User: The target is the bacterial Secretion system C-terminal sorting domain-containing protein: MLYLDDMQTDIVVPVNEETNKLPNKFLLSQNYPNPFNPTTTIKYTIQTPLNHPFAKRGNTRGIPISLKVYDVLGREVATLVNKKQKPGAYKVEFNASNLPSGVYLYKLKAGSFVQVKKMILLK

The starting nanobody, numbered sequentially rather than by an antibody scheme, is: EVQLVESGGGLVQPGRSLTLSCAASGFSFGLGFIGWYRQAPGKQRELVAAIENGKPHYADSVKGRFTISRDNAKNSIYLQMNSLRPEDTALYYCAADTEFDFYKFYWGQGTQVTVSS

Structure prediction before any mutation:
Amino acid sequence: MLYLDDMQTDIVVPVNEETNKLPNKFLLSQNYPNPFNPTTTIKYTIQTPLNHPFAKRGNTRGIPISLKVYDVLGREVATLVNKKQKPGAYKVEFNASNLPSGVYLYKLKAGSFVQVKKMILLK
Amino acid sequence: EVQLVESGGGLVQPGRSLTLSCAASGFSFGLGFIGWYRQAPGKQRELVAAIENGKPHYADSVKGRFTISRDNAKNSIYLQMNSLRPEDTALYYCAADTEFDFYKFYWGQGTQVTVSS
């Protein structure tokens, strides 16, 4: 059973993979700029699986990643990432030209890791 | 439970000023996000001014005309609206979250501002 619970393909959002370093922790960074108008960049890191002495097989298979945006009413207004990704540092551009000014939440789910941050759109 | 109560709305002529007030109560922690939204008929509710991390922010349409401020001793939030225009006509809402529970977003009931001759 895969941990991916849906596939959203109706929003085309570029995902930039930029790293030659393997991070040792999951992290969702604050968007920049914030407040933004109408574009901002969201960076996140996906932890390298520990090469623990007792690990079964050292592999770097991707894990299911979702990065979704919600308004303050809890409605999903965008899906920025919904795919398996390998360990690394990533950045995603978000264009909110079609959304009203307001507070939005963005949620990274990376396997069992979940982190949410807020961002402010001010047009 | 957090409660937000707006006041200060009214009917004003173009070019005049109004001050909106928002009294906040019922919270155990400090407020985190503090903002003023507005909703004109037929439009989506939109943020026009906010204080986040102690810094004020404004939508382009109100920069230089509106000033948001906060009085922590009174748990009150103000919106000074100068040089009002007919397009500022809207129902104005105070909105906030708390510093440690930003998943819960609180709204006032709104105060009407009407700018017309």

Model: Every structure and every effect on binding here is a computational prediction, not a measurement.

User: What do Gly32Gln, His57Trp and Phe105Ile do to the binder?

Model: Together they are predicted to be harmful. In the starting binder, Gly32 grazes target Lys118, His57 rests against target Pro35 and Leu122, and Phe105 covers target Val72 and Val103. The variant has no reliable pose, so contacts cannot explain the loss.

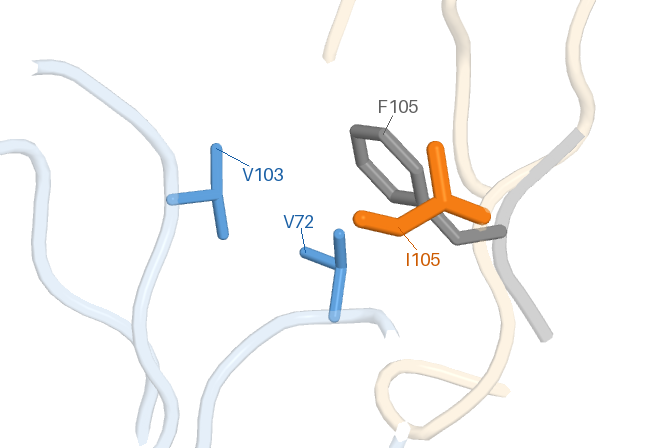
Phe105Ile overlaid on the earlier pose, with the old side chain gray, the new one orange, and target Val72 and Val103 blue. In every panel, a dashed line is a polar contact in that particular model; some don't hold up in repeat predictions, and the text doesn't count them.

User: What about Glu52Asp with Phe105Met?

Model: This pair is predicted to be very helpful. In CDR2, the shorter Asp52 keeps the salt bridge to target Lys118 and the contact with Ile120. In CDR3, flexible Met105 still covers target Val72 and Val103. Nearby, binder Tyr103 gains target Val72 and Leu105, while binder Phe102 leaves target Leu105 and Val116. Similar chemistry may simply fit better, though neither mutation can be credited alone. This variant becomes the parent sequence.

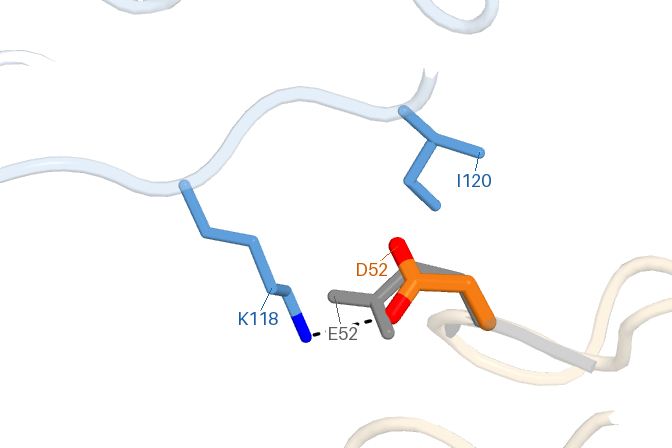
Glu52Asp beside target Lys118 and Ile120.

User: How do Asp52Gly, Ala59Leu and Tyr103Phe fare?

Model: They are predicted to be very harmful. Gly52 cannot form the salt bridge to target Lys118, Leu59 enlarges a residue that skims target Leu122 and Lys123, and Phe103 removes the hydroxyl from a ring touching target Val72 and Leu105. The lost charge is a plausible cause, but no dependable pose emerges.

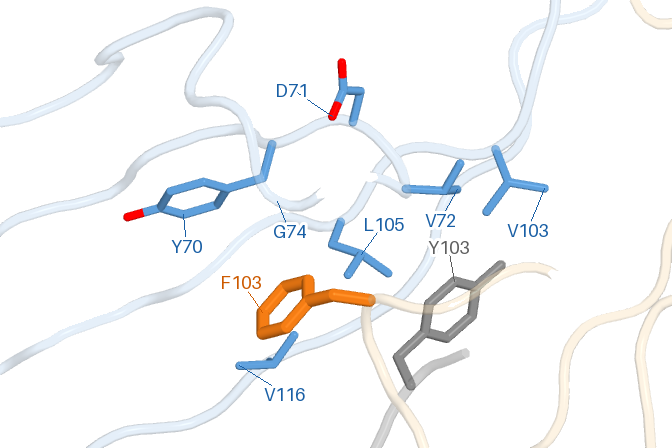
Tyr103Phe overlaid on the parent pose, near target Val72, Val103 and Leu105.

User: And His57Ile with Tyr103Ser?

Model: That combination is predicted to be strongly harmful. Binder Ile57 keeps histidine's contact with target Pro35 and adds Ile120 and Leu122, but the small Ser103 hardly reaches target Val72 and Leu105. Binder Asp97 also loses its salt bridge to target Lys118. These losses seem to outweigh the gains, which include a hydrogen bond from binder Asp60 to target Asn37.

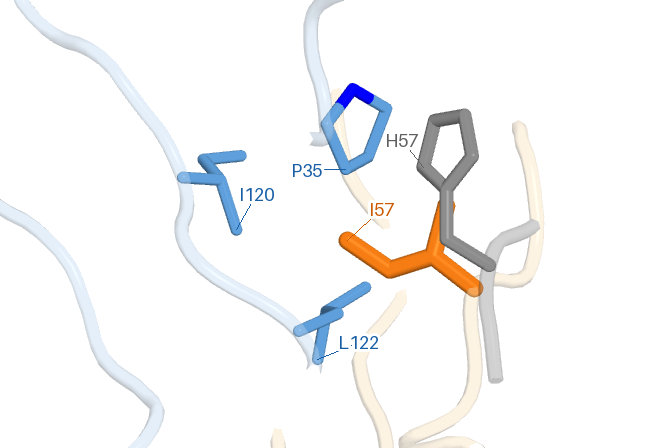
His57Ile with target Pro35, Ile120 and Leu122.

User: What happens with Phe33Val and Tyr103Met?

Model: The variant is predicted to be very harmful. In the parent sequence, CDR1's Phe33 lies against target Val103 and Ile120, and Tyr103 against target Val72 and Leu105. Replacing both rings may thin the hydrophobic packing, although the variant cannot be placed with confidence.

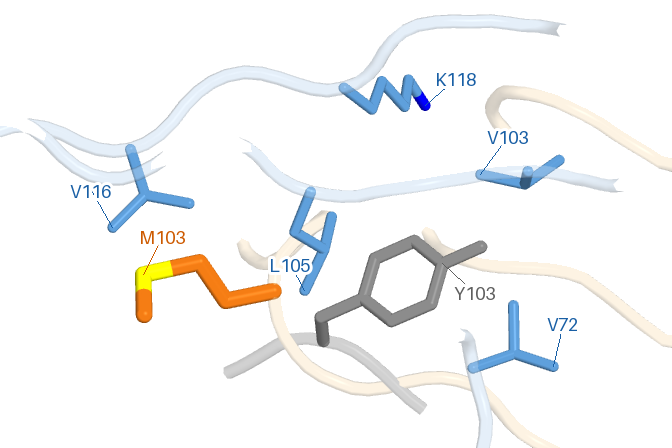
Tyr103Met near target Val72, Leu105 and Val116.

User: Suppose Tyr103Met comes with Phe33Leu instead?

Model: This too is predicted to be very harmful. Unlike the valine version, it has a defined pose: binder Leu33 retains target Val103 and Ile120 and adds Lys118, while binder Met103 keeps target Leu105 and trades Val72 for Val116. So much packing survives that the contacts leave the large drop unexplained.

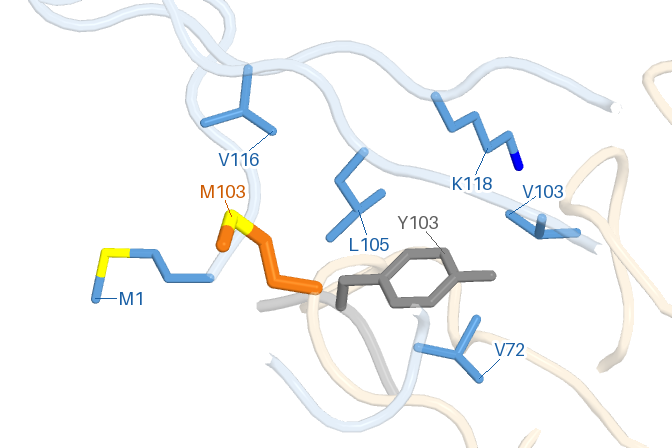
Tyr103Met among target Val72, Val103, Leu105 and Val116.

User: What is the call on Phe33Tyr with Asp97Glu?

Model: They are predicted to be severely harmful. Tyr33 adds a hydroxyl to the ring facing hydrophobic target Val103 and Ile120, and Glu97 lengthens the CDR3 acid paired with target Lys118. Either could disturb a close fit, but there is no trustworthy pose to check.

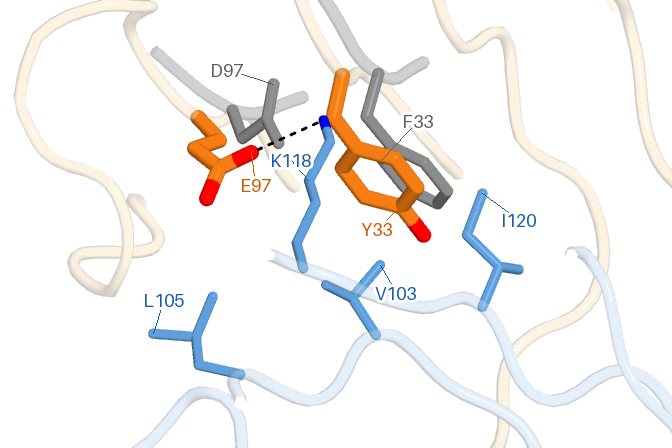
Phe33Tyr and Asp97Glu with target Val103, Leu105, Lys118 and Ile120.

User: How about Phe33Leu and Tyr103Glu?

Model: The effect is predicted to be very harmful. Binder Leu33 still meets target Val103 and Ile120, but binder Glu103 loses target Val72 and only brushes Leu105. Binder Phe102 picks up target Val116, perhaps too little to replace the tyrosine's packing.

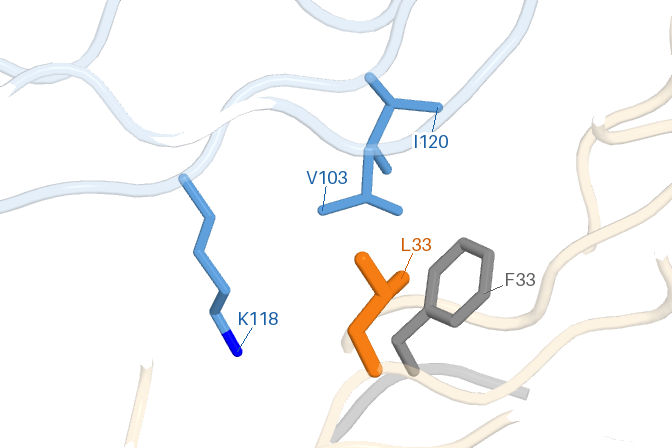
Phe33Leu beside target Val103, Lys118 and Ile120.

User: And Phe33Leu, His57Ala and Tyr103Glu together?

Model: Against the parent sequence, they are predicted to be very harmful. Beyond the previous pair, this variant trims the histidine that touches target Pro35, and its pose becomes uncertain. Binder His57 may therefore offer some support in this background.

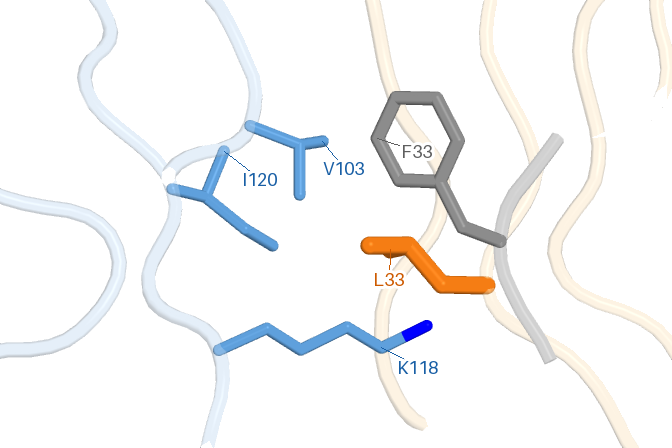
Phe33Leu with target Val103, Lys118 and Ile120.

User: What do Phe102Ile and Tyr103Glu give?

Model: These mutations are predicted to be helpful. Binder Phe102 has no stable contact in the parent sequence, whereas Ile102 settles against target Leu105, Val116, Lys117 and Lys118. Binder Glu103 gives up target Val72 but touches Leu105 and Val116. Branched isoleucine may suit this strand surface and make the neighbouring tyrosine dispensable, though it is not tested alone. Both mutations enter the parent sequence.

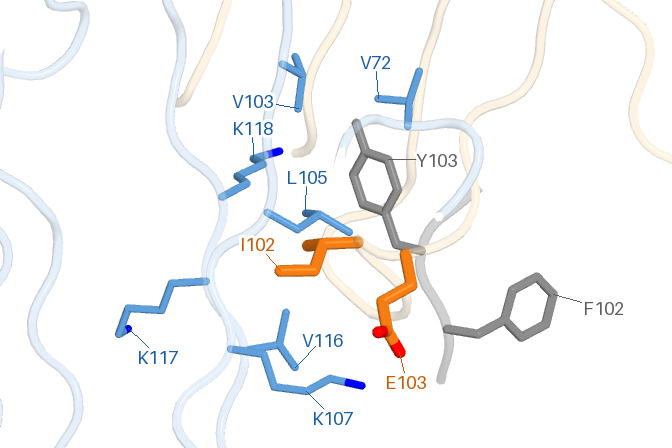
Phe102Ile and Tyr103Glu near target Leu105, Val116, Lys117 and Lys118.

User: What about Ile102Tyr, Glu103Trp and Met105Ile?

Model: The trio is predicted to be strongly harmful. Large rings replace both residues lying on target Leu105 and Val116, and a stiffer, branched chain replaces methionine over target Val72 and Val103. Crowding is possible, but the new arrangement is unresolved.

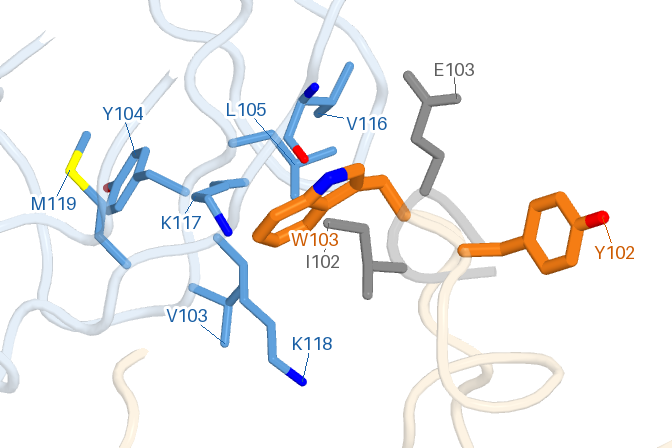
Ile102Tyr and Glu103Trp overlaid on the parent pose, near target Leu105, Val116 and Lys118.

User: How does the binder take Phe33Glu, Tyr58Leu and Ile102Leu?

Model: This set is predicted to be very harmful. Glu33 brings charge to a position facing target Val103 and Ile120, which is probably costly. Binder Tyr58 only skims target Leu122, while Leu102 changes the branching beside target Val116. Without a credible pose, the cause stays open.

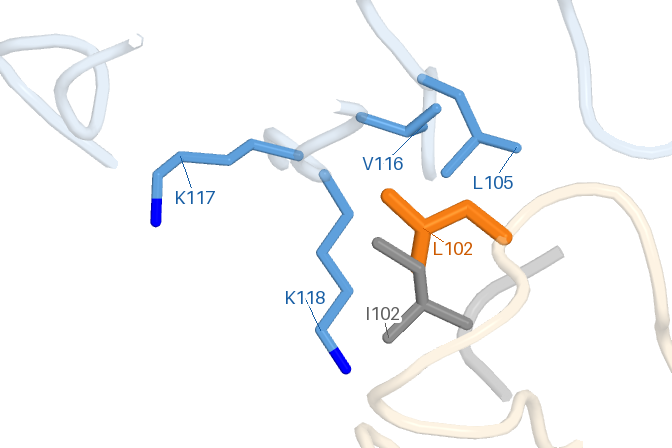
Ile102Leu overlaid on the parent pose, with target Leu105, Val116, Lys117 and Lys118.

User: And Gly32Asn, Phe33Leu and Ile102Pro?

Model: They are predicted to be severely harmful. Binder positions 32 and 33 lose their respective light touch on target Lys118 and packing on Val103 and Ile120. Pro102 scarcely reaches target Leu105 and Val116, and binder Asp52 loses its salt bridge. Proline's restricted backbone might distort CDR3, or replacing glycine might reshape CDR1.

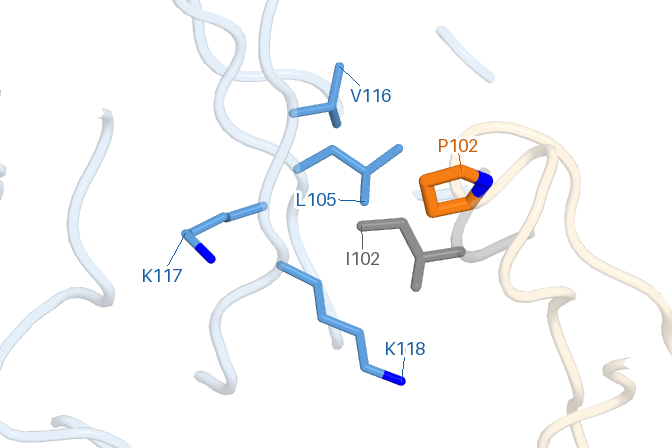
Ile102Pro beside target Leu105, Val116, Lys117 and Lys118.

User: What follows from Phe33Tyr with Glu103Val?

Model: The pair is predicted to be very harmful. Val103 shortens the binder side chain beside target Leu105 and Val116, and Tyr33 again adds a hydroxyl near target Ile120. Neither Tyr33 variant docks convincingly, suggesting that the hydroxyl fits poorly, though each has another mutation.

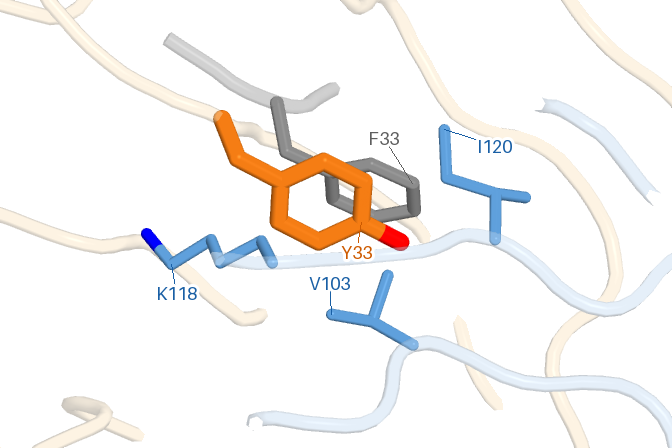
Phe33Tyr near target Val103, Lys118 and Ile120.

User: What about Asp52Ala and Glu103Tyr?

Model: Together they are predicted to be strongly harmful. Ala52 removes the acid paired with target Lys118, while Tyr103 restores a ring near target Leu105. The pose is unreliable, but tyrosine serves in earlier parent sequences, making the missing acid the likelier cause.

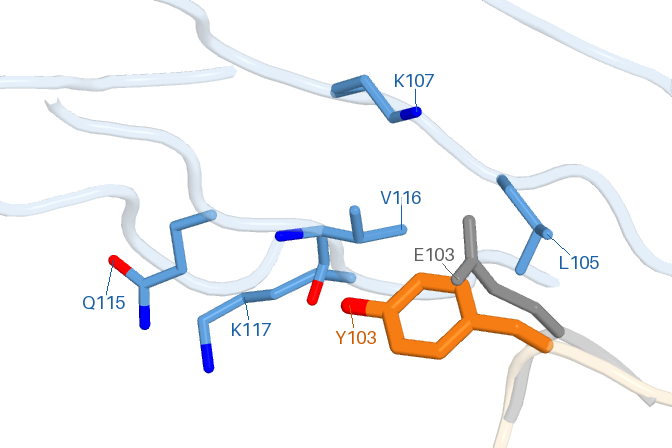
Glu103Tyr overlaid on the parent pose, near target Leu105, Lys107 and Val116.

User: How do Phe33Leu, His57Ala and Asp97Met fare?

Model: This combination is predicted to be helpful. Binder Leu33 holds target Val103 and Ile120 and adds Lys118, while binder Ala57 only grazes target Pro35 and Leu122. Met97 exchanges a salt bridge for packing against target Lys118, whose charge remains paired with binder Asp52. One acid may suffice, with hydrophobic neighbours covering the lysine's long carbon chain. No single mutation is isolated, and all three carry forward.

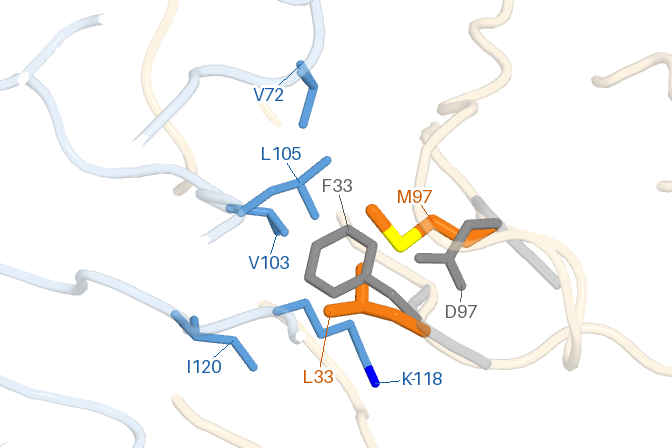
Phe33Leu and Asp97Met with target Val103, Leu105, Lys118 and Ile120.

User: Which design is best overall?

Model: That last variant, carrying Phe33Leu, Glu52Asp, His57Ala, Asp97Met, Phe102Ile, Tyr103Glu and Phe105Met. Its interface is confidently modelled and predicted to be far better than the starting one: EVQLVESGGGLVQPGRSLTLSCAASGFSFGLGLIGWYRQAPGKQRELVAAIDNGKPAYADSVKGRFTISRDNAKNSIYLQMNSLRPEDTALYYCAAMTEFDIEKMYWGQGTQVTVSS

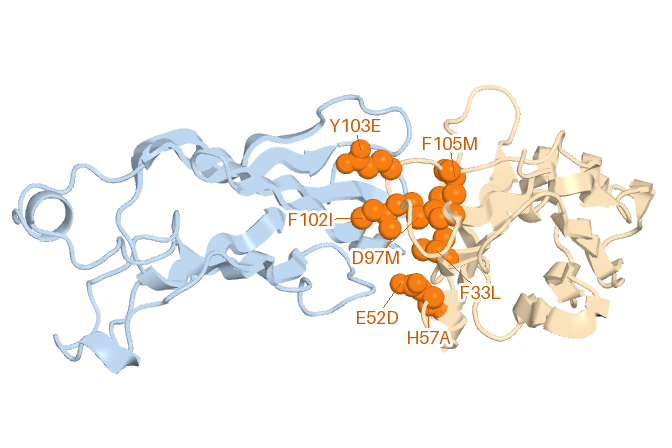
The final complex, with the target pale blue, the binder pale orange and side chains differing from the start as orange spheres.

User: What does this target want from a binder?

Model: The predictions favor hydrophobic cover for its strands and an acid for its Lys118. On the binder, that means Asp52 for the salt bridge, Leu33 and Met97 around the same lysine, Ile102 against target Leu105 and Val116, and Met105 over target Val72 and Val103. The unchanged framework contributes too: Tyr37, Leu47 and Asp60 hydrogen-bond to the backbone of target Val103, Ser101 and Lys123, respectively, and Gln44 meets target Pro100.

They disfavor variants that remove the acid at binder position 52, put valine, tyrosine or glutamate at 33, replace Ile102 with tyrosine, leucine or proline, or put isoleucine at 105, although all that evidence comes from combined mutations. Binder Leu33, Ala57 and Glu103 appear in both helpful and harmful variants, so the predictions favor them only in suitable company: Glu103 with Ile102, and Leu33 and Ala57 with both Ile102 and Met97.